Side-chain changes in a minibinder against a PadR family regulator

The target, a PadR family transcriptional regulator from Methanomicrobiales, has the sequence: MSGISNMEAALLGLLSIKPMYPYEIEKCVVEQDMRYWTEISISSIYKVLEKLEKKFLVDVNLSVTESNKVKKTYTLTEKGAQELKNHITGIMSELEISIYQIDLALANLHILTPAEVNSALNAYLASIDTRLACYGELETYLLDHGCKIGNIHLARRRQHLIKAEREWALRFIDEYNAAHDYIPENETGQGSGQRK

The starting design, an 81-residue minibinder with three helices, has the sequence: SKGKEKFYSLYLFYESYKKKLSENSSDDDDDDDDLDKISEILKKLVENYDDDNEDEIFDFFIFHFVQFFDMLLDIYQKKKK

Folding the sequences together gives this model.
């Protein structure tokens, strides 16, 4: 585990692009805060930057503009760049552990009839197909705007994961129906009269 | 200005997709407030964008847009009431 938090890494990541004035950092952090519909106060940002400075991960440089205004510039240090690299490498080196609610459903199939299972999984497959189409459109948008490969793969990776889930669900419903001698005549358009 | 155009285009992409998903839903009102909050966040982002920013700043913001797009889809799929 790295010696910095994800918030600290995000700020170092911004500063890896260029040295920044406080208002530039605030603008970018507001974007991160949007994910949770909460606003991070300006004092919280400066507390994190102060912590990074105390760790020697960023520098604060003072300059005077032509209008005699003093400006602060936050700059990534060499140590800060290395800590960011260590943090990103760590994230990329380890598979994230996930817990899926579908596992609970699989463990409790006995409470449902085959008709109920098929109905639920057909709805599940429909939601998968909708989301797959949505991420495909997002990928097309990102490609059309010349986004970098990391950004394009935010959409592509989501499609790969959803395609794998789709393949599992299709195989599962076939195996489940075979195990229960269930023919989903009303759900597939494949008539039961063709079953031998 | 170039950067601002990219952010405005991103906002328009979200708005058009929000409209498509709303038109395919029979549920009224309860999740539209959340979708509108996301719209206002993206609009504020466009308004706050500084023309001095580089294309790298736009690429950094794409990460957050994808998060909002995930939220849009989650809200739409969790519609009840």

The site spans two parts of the target. One includes I17, K27, C28 and W37. The other is largely helical, with nonpolar C134, L138 and L154 among aromatic and charged residues such as Y141, R131 and R158. All structures and binding outcomes here come from computation, not experiment. Substitutions are made in the binder, and target residues are identified as such.

The first candidate combines D59Y and K80M, and the predicted effect is positive. In helix 3, D59 forms a salt bridge with target K148. Tyrosine gives this up but packs against target C147 and K148 and keeps the backbone hydrogen bond to target N151. Binder E56 now pairs with the lysine, which may compensate. Position 80, in the tail, has no lasting contact either way. Both substitutions are carried forward.

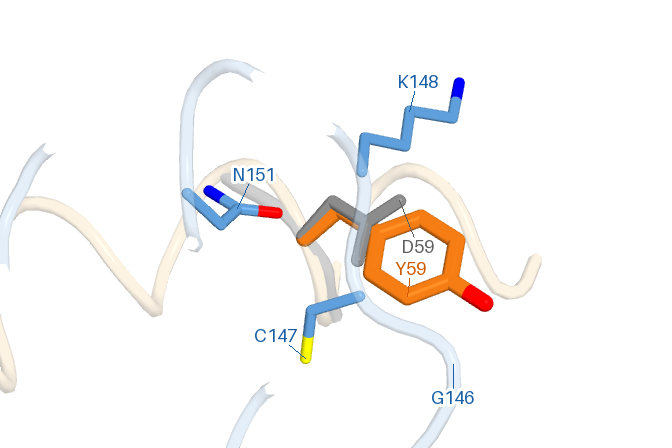
D59Y beside target C147, K148 and N151, with the old side chain in gray, the new one in orange and target residues in blue. Each close-up shows one of several predicted models, with close polar atoms joined by dashes; the text counts only contacts that most of the models share.

Y17M with F58Y is predicted to stabilize the complex. In helix 1, methionine keeps the tyrosine's packing on target C134 and E137 without its hydrogen bond to E137, so that bond appears dispensable. Y58, in helix 3, only grazes target Y141 and C147, and binder E54 gains contact with target I17. Neither substitution clearly explains the improvement, and both enter the best design so far.

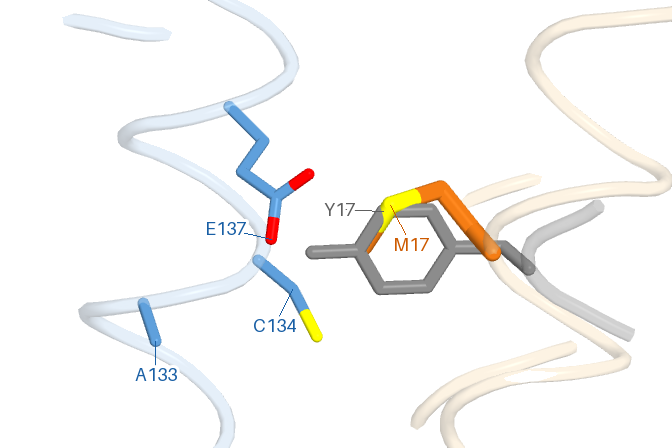
Y17M with target A133, C134 and E137.

The pairing of N24K and E56D is predicted to be tolerated, with no clear gain. Position 24 in helix 1 stays off the target. In helix 3, aspartate retains the glutamate's packing on target I17 and its salt bridge with target K148, suggesting that either acid serves. The best design so far is unchanged.

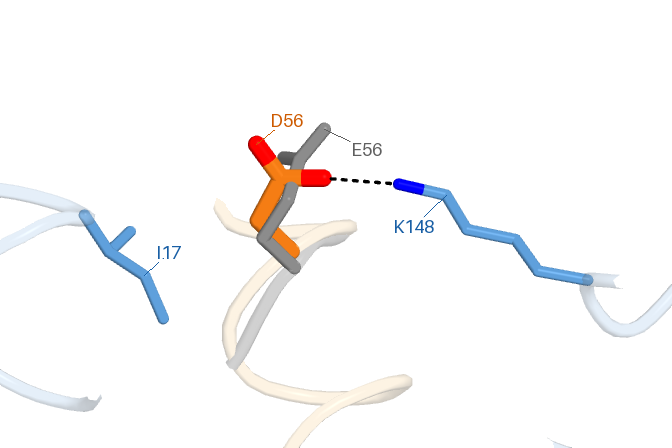
E56D with target I17 and K148.

For F69W and D74E, both in helix 3, the predicted effect is neutral. Tryptophan covers target C134, Y135 and L138 as phenylalanine does, adding a hydrogen bond to the C134 backbone. The longer acid at 74 leaves target R131 for a salt bridge with target R35 and a hydrogen bond to target Y36. These new polar contacts bring no net benefit, and neither substitution is kept.

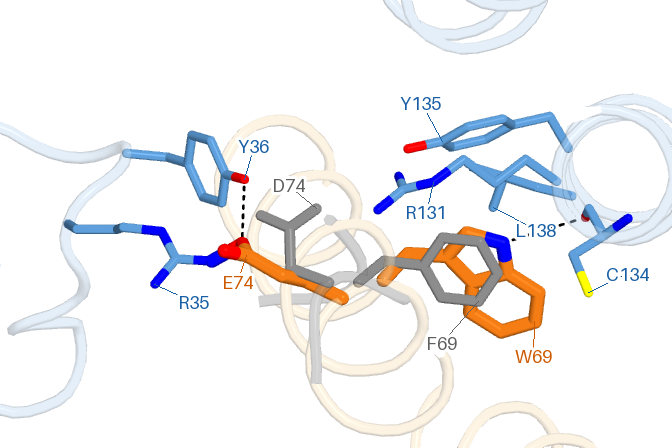
F69W and D74E with target R35, Y36, R131, C134, Y135 and L138.

F13T together with I41V gives a large predicted loss. F13 in helix 1 lies against target E137, L138 and Y141, while I41 in helix 2 rests on target W37. Both replacements are smaller, and threonine is also polar. The candidate cannot be placed reliably on the target and is discarded. Lost nonpolar packing is a plausible cause, at either position or both.

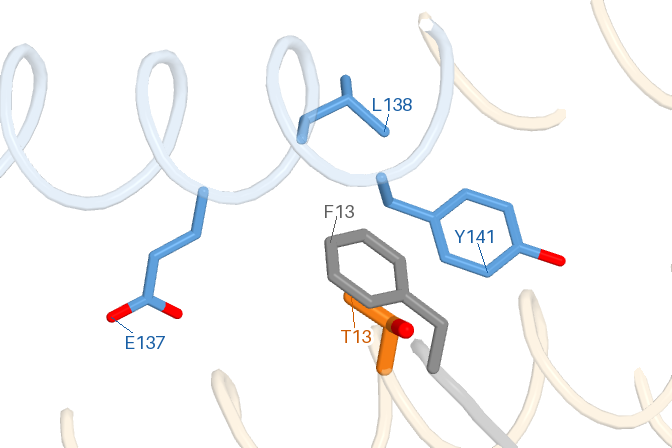
F13T with target E137, L138 and Y141.

F68Y and M71G, in helix 3, are predicted to be tolerated. F68 packs on target V30 and W37, whereas tyrosine lies against target Q32 and hydrogen-bonds to the backbone of target E31. Glycine removes the methionine's contacts with target Y36 and W37. The original packing therefore seems replaceable in this background, but the pair is not adopted.

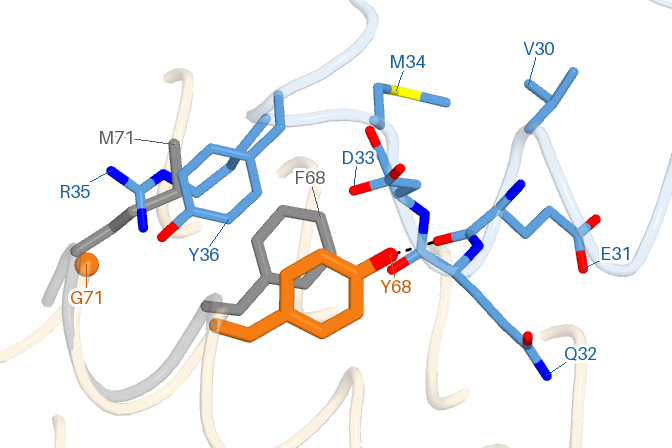
F68Y and M71G along target residues V30 to Y36.

A candidate with F61L, F63Y, V66M and F68I, all in helix 3, is predicted to be advantageous. L61 reaches target C28, which the phenylalanine does not steadily contact. Position 63 still only brushes target L154. M66 meets target L138, L154 and R158 as valine does, and its longer, flexible chain may fit them better. I68 gives up target V30 and W37, while binder I41 picks up V30 and binder K44 forms a salt bridge with target E39. No single substitution can be credited, and all four pass into the best design so far.

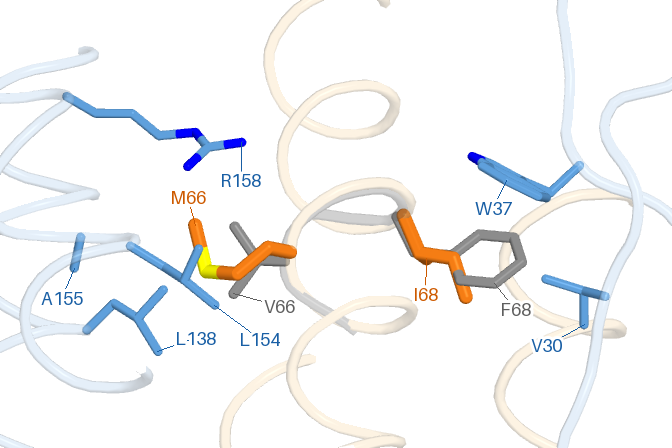
V66M and F68I with target V30, W37, L138, L154 and R158.

The predicted effect of E54N with M71K is negative. E54, in the loop before helix 3, packs on target I17 and K18, but the shorter asparagine only skims I17. Lysine at 71 loses the contact with target W37, and helix 2 lets go of target V30, W37 and E39. Since glycine at 71 is tolerated in an earlier background, lost methionine packing is an incomplete explanation. The added charge or the loop change may matter, and both substitutions are dropped.

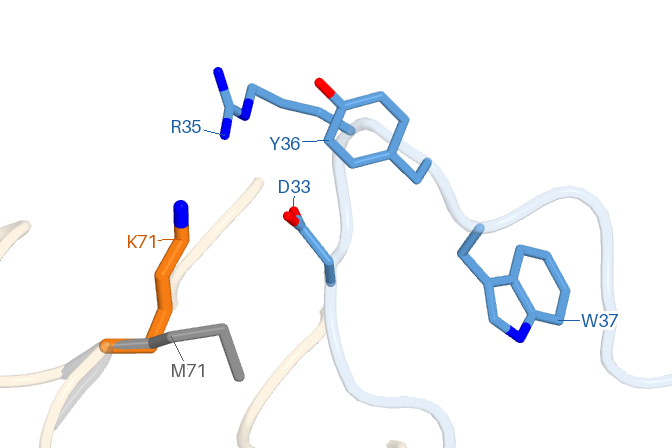
M71K with target D33, R35, Y36 and W37.

D34M, E56W, F69Y and I75L are predicted to destabilize the complex severely. Positions 34 and 75, in helices 2 and 3, remain off the target. W56 still packs on target I17, and Y69 keeps the ring's contacts while adding the backbone hydrogen bond seen with tryptophan. Helix 2 loses target V30 and E39, but the local contacts do not explain why. The set is rejected.

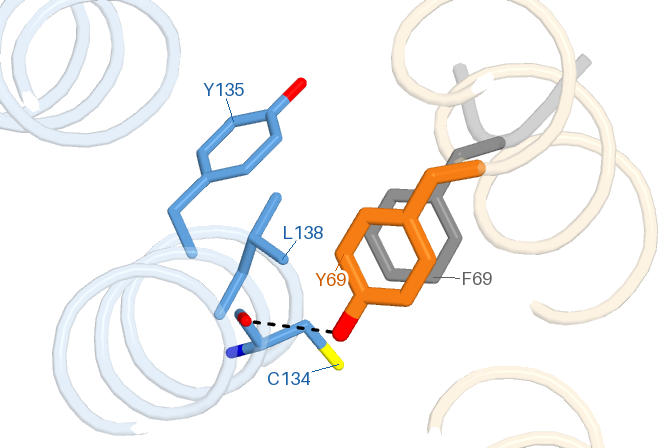
F69Y with target C134, Y135 and L138.

Introducing L21P, E56M, F60L and Q67D is predicted to be highly damaging. No dependable binding mode emerges. L21 is only marginally in contact with target T130 and C134, but proline could disrupt helix 1. In helix 3, the candidate removes the acid beside target I17, shrinks the ring that packs on target A10 and L14, and places a charge where Q67 meets target W37. Any of these could contribute, and none is retained.

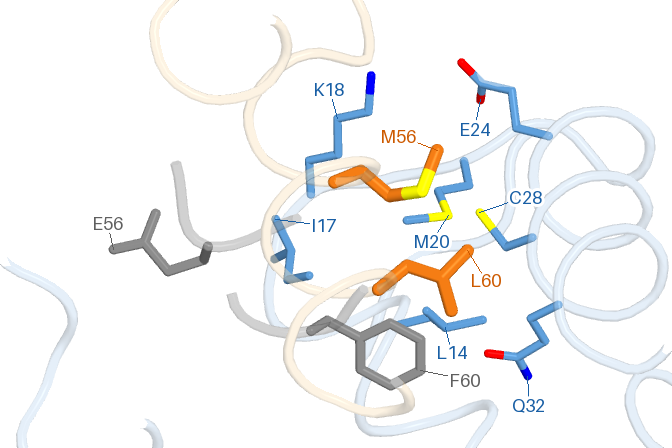
F60L and E56M with target L14, I17, K18, M20 and C28.

A large predicted loss follows from I57G with M71K. Glycine removes the packing of I57 on target I17 and may loosen the start of helix 3. K71 leaves target W37 and just grazes target Y36, and the binder shifts. The loss exceeds that of E54N with M71K, which suggests that I57 matters, although it is not tested alone. The best design so far stands.

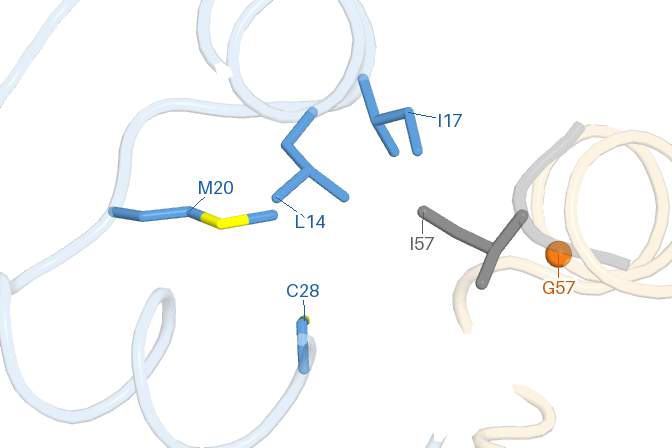
I57G with target L14, I17, M20 and C28.

With I41Y, E54V, E56V and I62N, the predicted effect is strongly negative. Y41 keeps target V30 and W37, and V56 spreads from target I17 to K18, M20 and C28, but V54 loses its contacts. In helix 3, I62 packs on target L142, C147 and N151, whereas asparagine makes only glancing contact with target N151 and L154. A polar amide may suit this partly nonpolar patch poorly. The binder moves on the target, and the candidate is set aside.

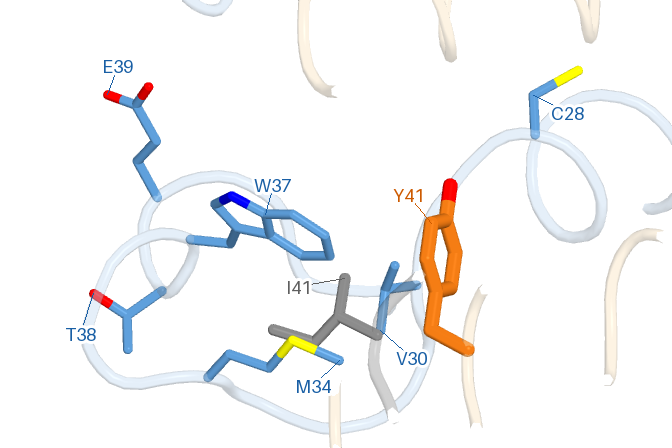
I41Y with target V30, M34, W37 and E39.

K44R and M66R are predicted to destabilize the complex greatly. The model yields no trustworthy arrangement of the two chains. Arginine at 44 could in principle preserve the salt bridge to target E39. At 66, however, it would bring a positive charge against target L138 and L154 and close to target R158. That makes M66R the likelier cause, though neither substitution is isolated. Both are discarded.

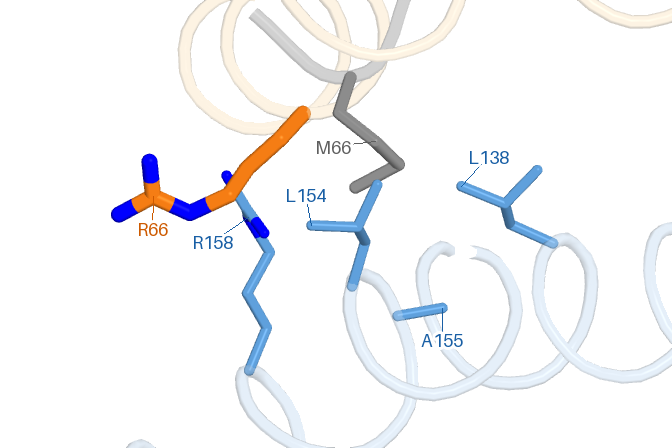
M66R, laid onto the earlier design's pose, with target L138, L154, A155 and R158.

L61N plus M71H produces a predicted loss. Asparagine weakens the leucine's packing on target C28 to a light touch on C28 and E31, and histidine trades target W37 for target M34. Binder H64 also loses its hydrogen bond to the C28 backbone. A polar residue at 61 may seat this stretch of helix 3 less well. Neither change is carried forward.

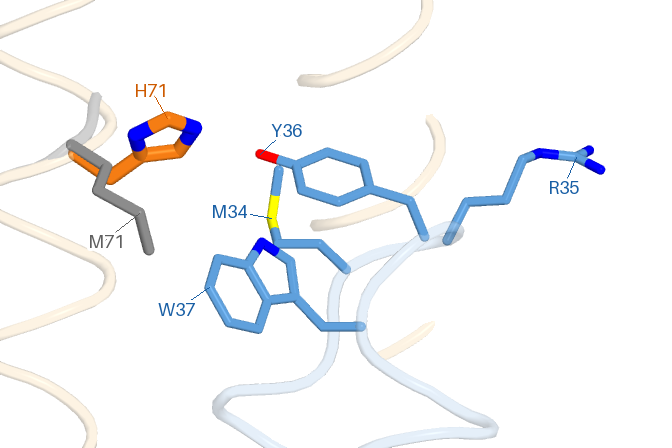
M71H with target M34, R35, Y36 and W37.

Y59L with I62Q is predicted to be very damaging. The candidate has no credible placement and is rejected. Leucine removes the ring lying against target K148 and N151, while glutamine puts an amide where isoleucine meets target L142 and C147. Both candidates with an amide at 62 fare badly, consistent with a nonpolar preference there, although each carries other changes.

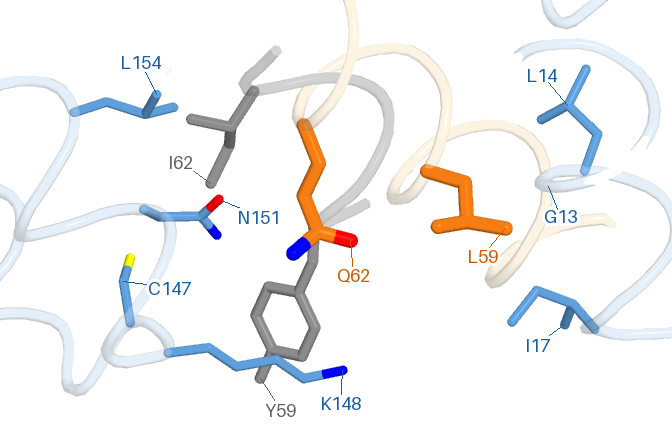
I62Q and Y59L with target L14, I17, C147, K148, N151 and L154.

The combination of E54G and Y58N brings a large predicted loss. Glycine abandons target I17 and K18, and N58 grazes target I17 instead of target Y141 and C147. The binder shifts, with helix 2 losing target V30, W37 and E39. Every replacement of E54 accompanies a loss, so this loop residue may help position the binder, though it never changes alone. The pair is not kept.

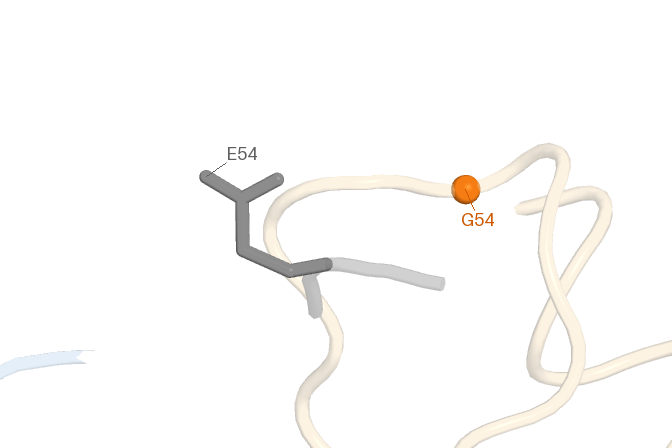
E54G, with the old binder laid onto the new pose and no target residue near enough to draw.

D74N and M80Q are predicted to be tolerated. Asparagine turns the salt bridge with target R131 into a hydrogen bond, suggesting that the charge is not essential. Glutamine at 80 lightly touches target S127 and T130, much as methionine touches T130. The best design so far stays in place.

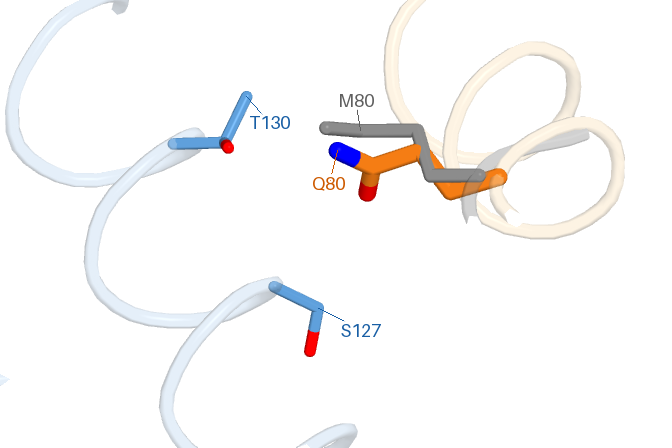
M80Q with target S127 and T130.

The overall best design carries Y17M, F58Y, D59Y, F61L, F63Y, V66M, F68I and K80M. It has a confidently modelled interface and a large predicted gain over the start. Its sequence is: SKGKEKFYSLYLFYESMKKKLSENSSDDDDDDDDLDKISEILKKLVENYDDDNEDEIYYFLIYHFMQIFDMLLDIYQKKMK

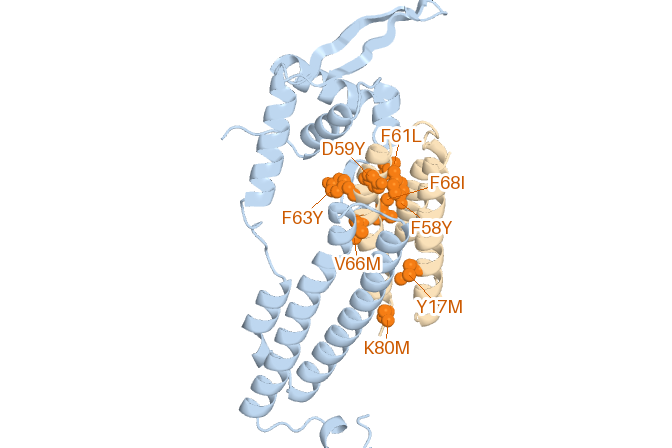
The final complex, with the target in pale blue, the binder in pale orange and side chains that differ from the start as orange spheres.

The predictions favor a largely nonpolar binder face, although substitutions made in groups leave individual roles uncertain. F13, F65, M66 and an aromatic ring at 69 cover target L138 and its neighbors, with M17 and L73 against target C134. Y59 and I62 pack around target C147, K148 and N151. Across the site, I57, F60 and L61 supply hydrophobic side chains for target I17, L14 and C28 respectively, while I41 meets target V30 and W37.

Polar contacts complete the modelled interface, with binder K20, K44 and D70 pairing with target E137, E39 and R158. The predictions favor keeping E54 and an acid at 56, whereas 74 accepts an acid or an amide and 68 accepts several side chains. They weigh against small replacements at 13 and 57, amides at 61 and 62, arginine at 66, lysine at 71 and proline within helix 1. Extra hydrogen bonds give no consistent predicted benefit, so preserving the nonpolar packing appears to be the first priority.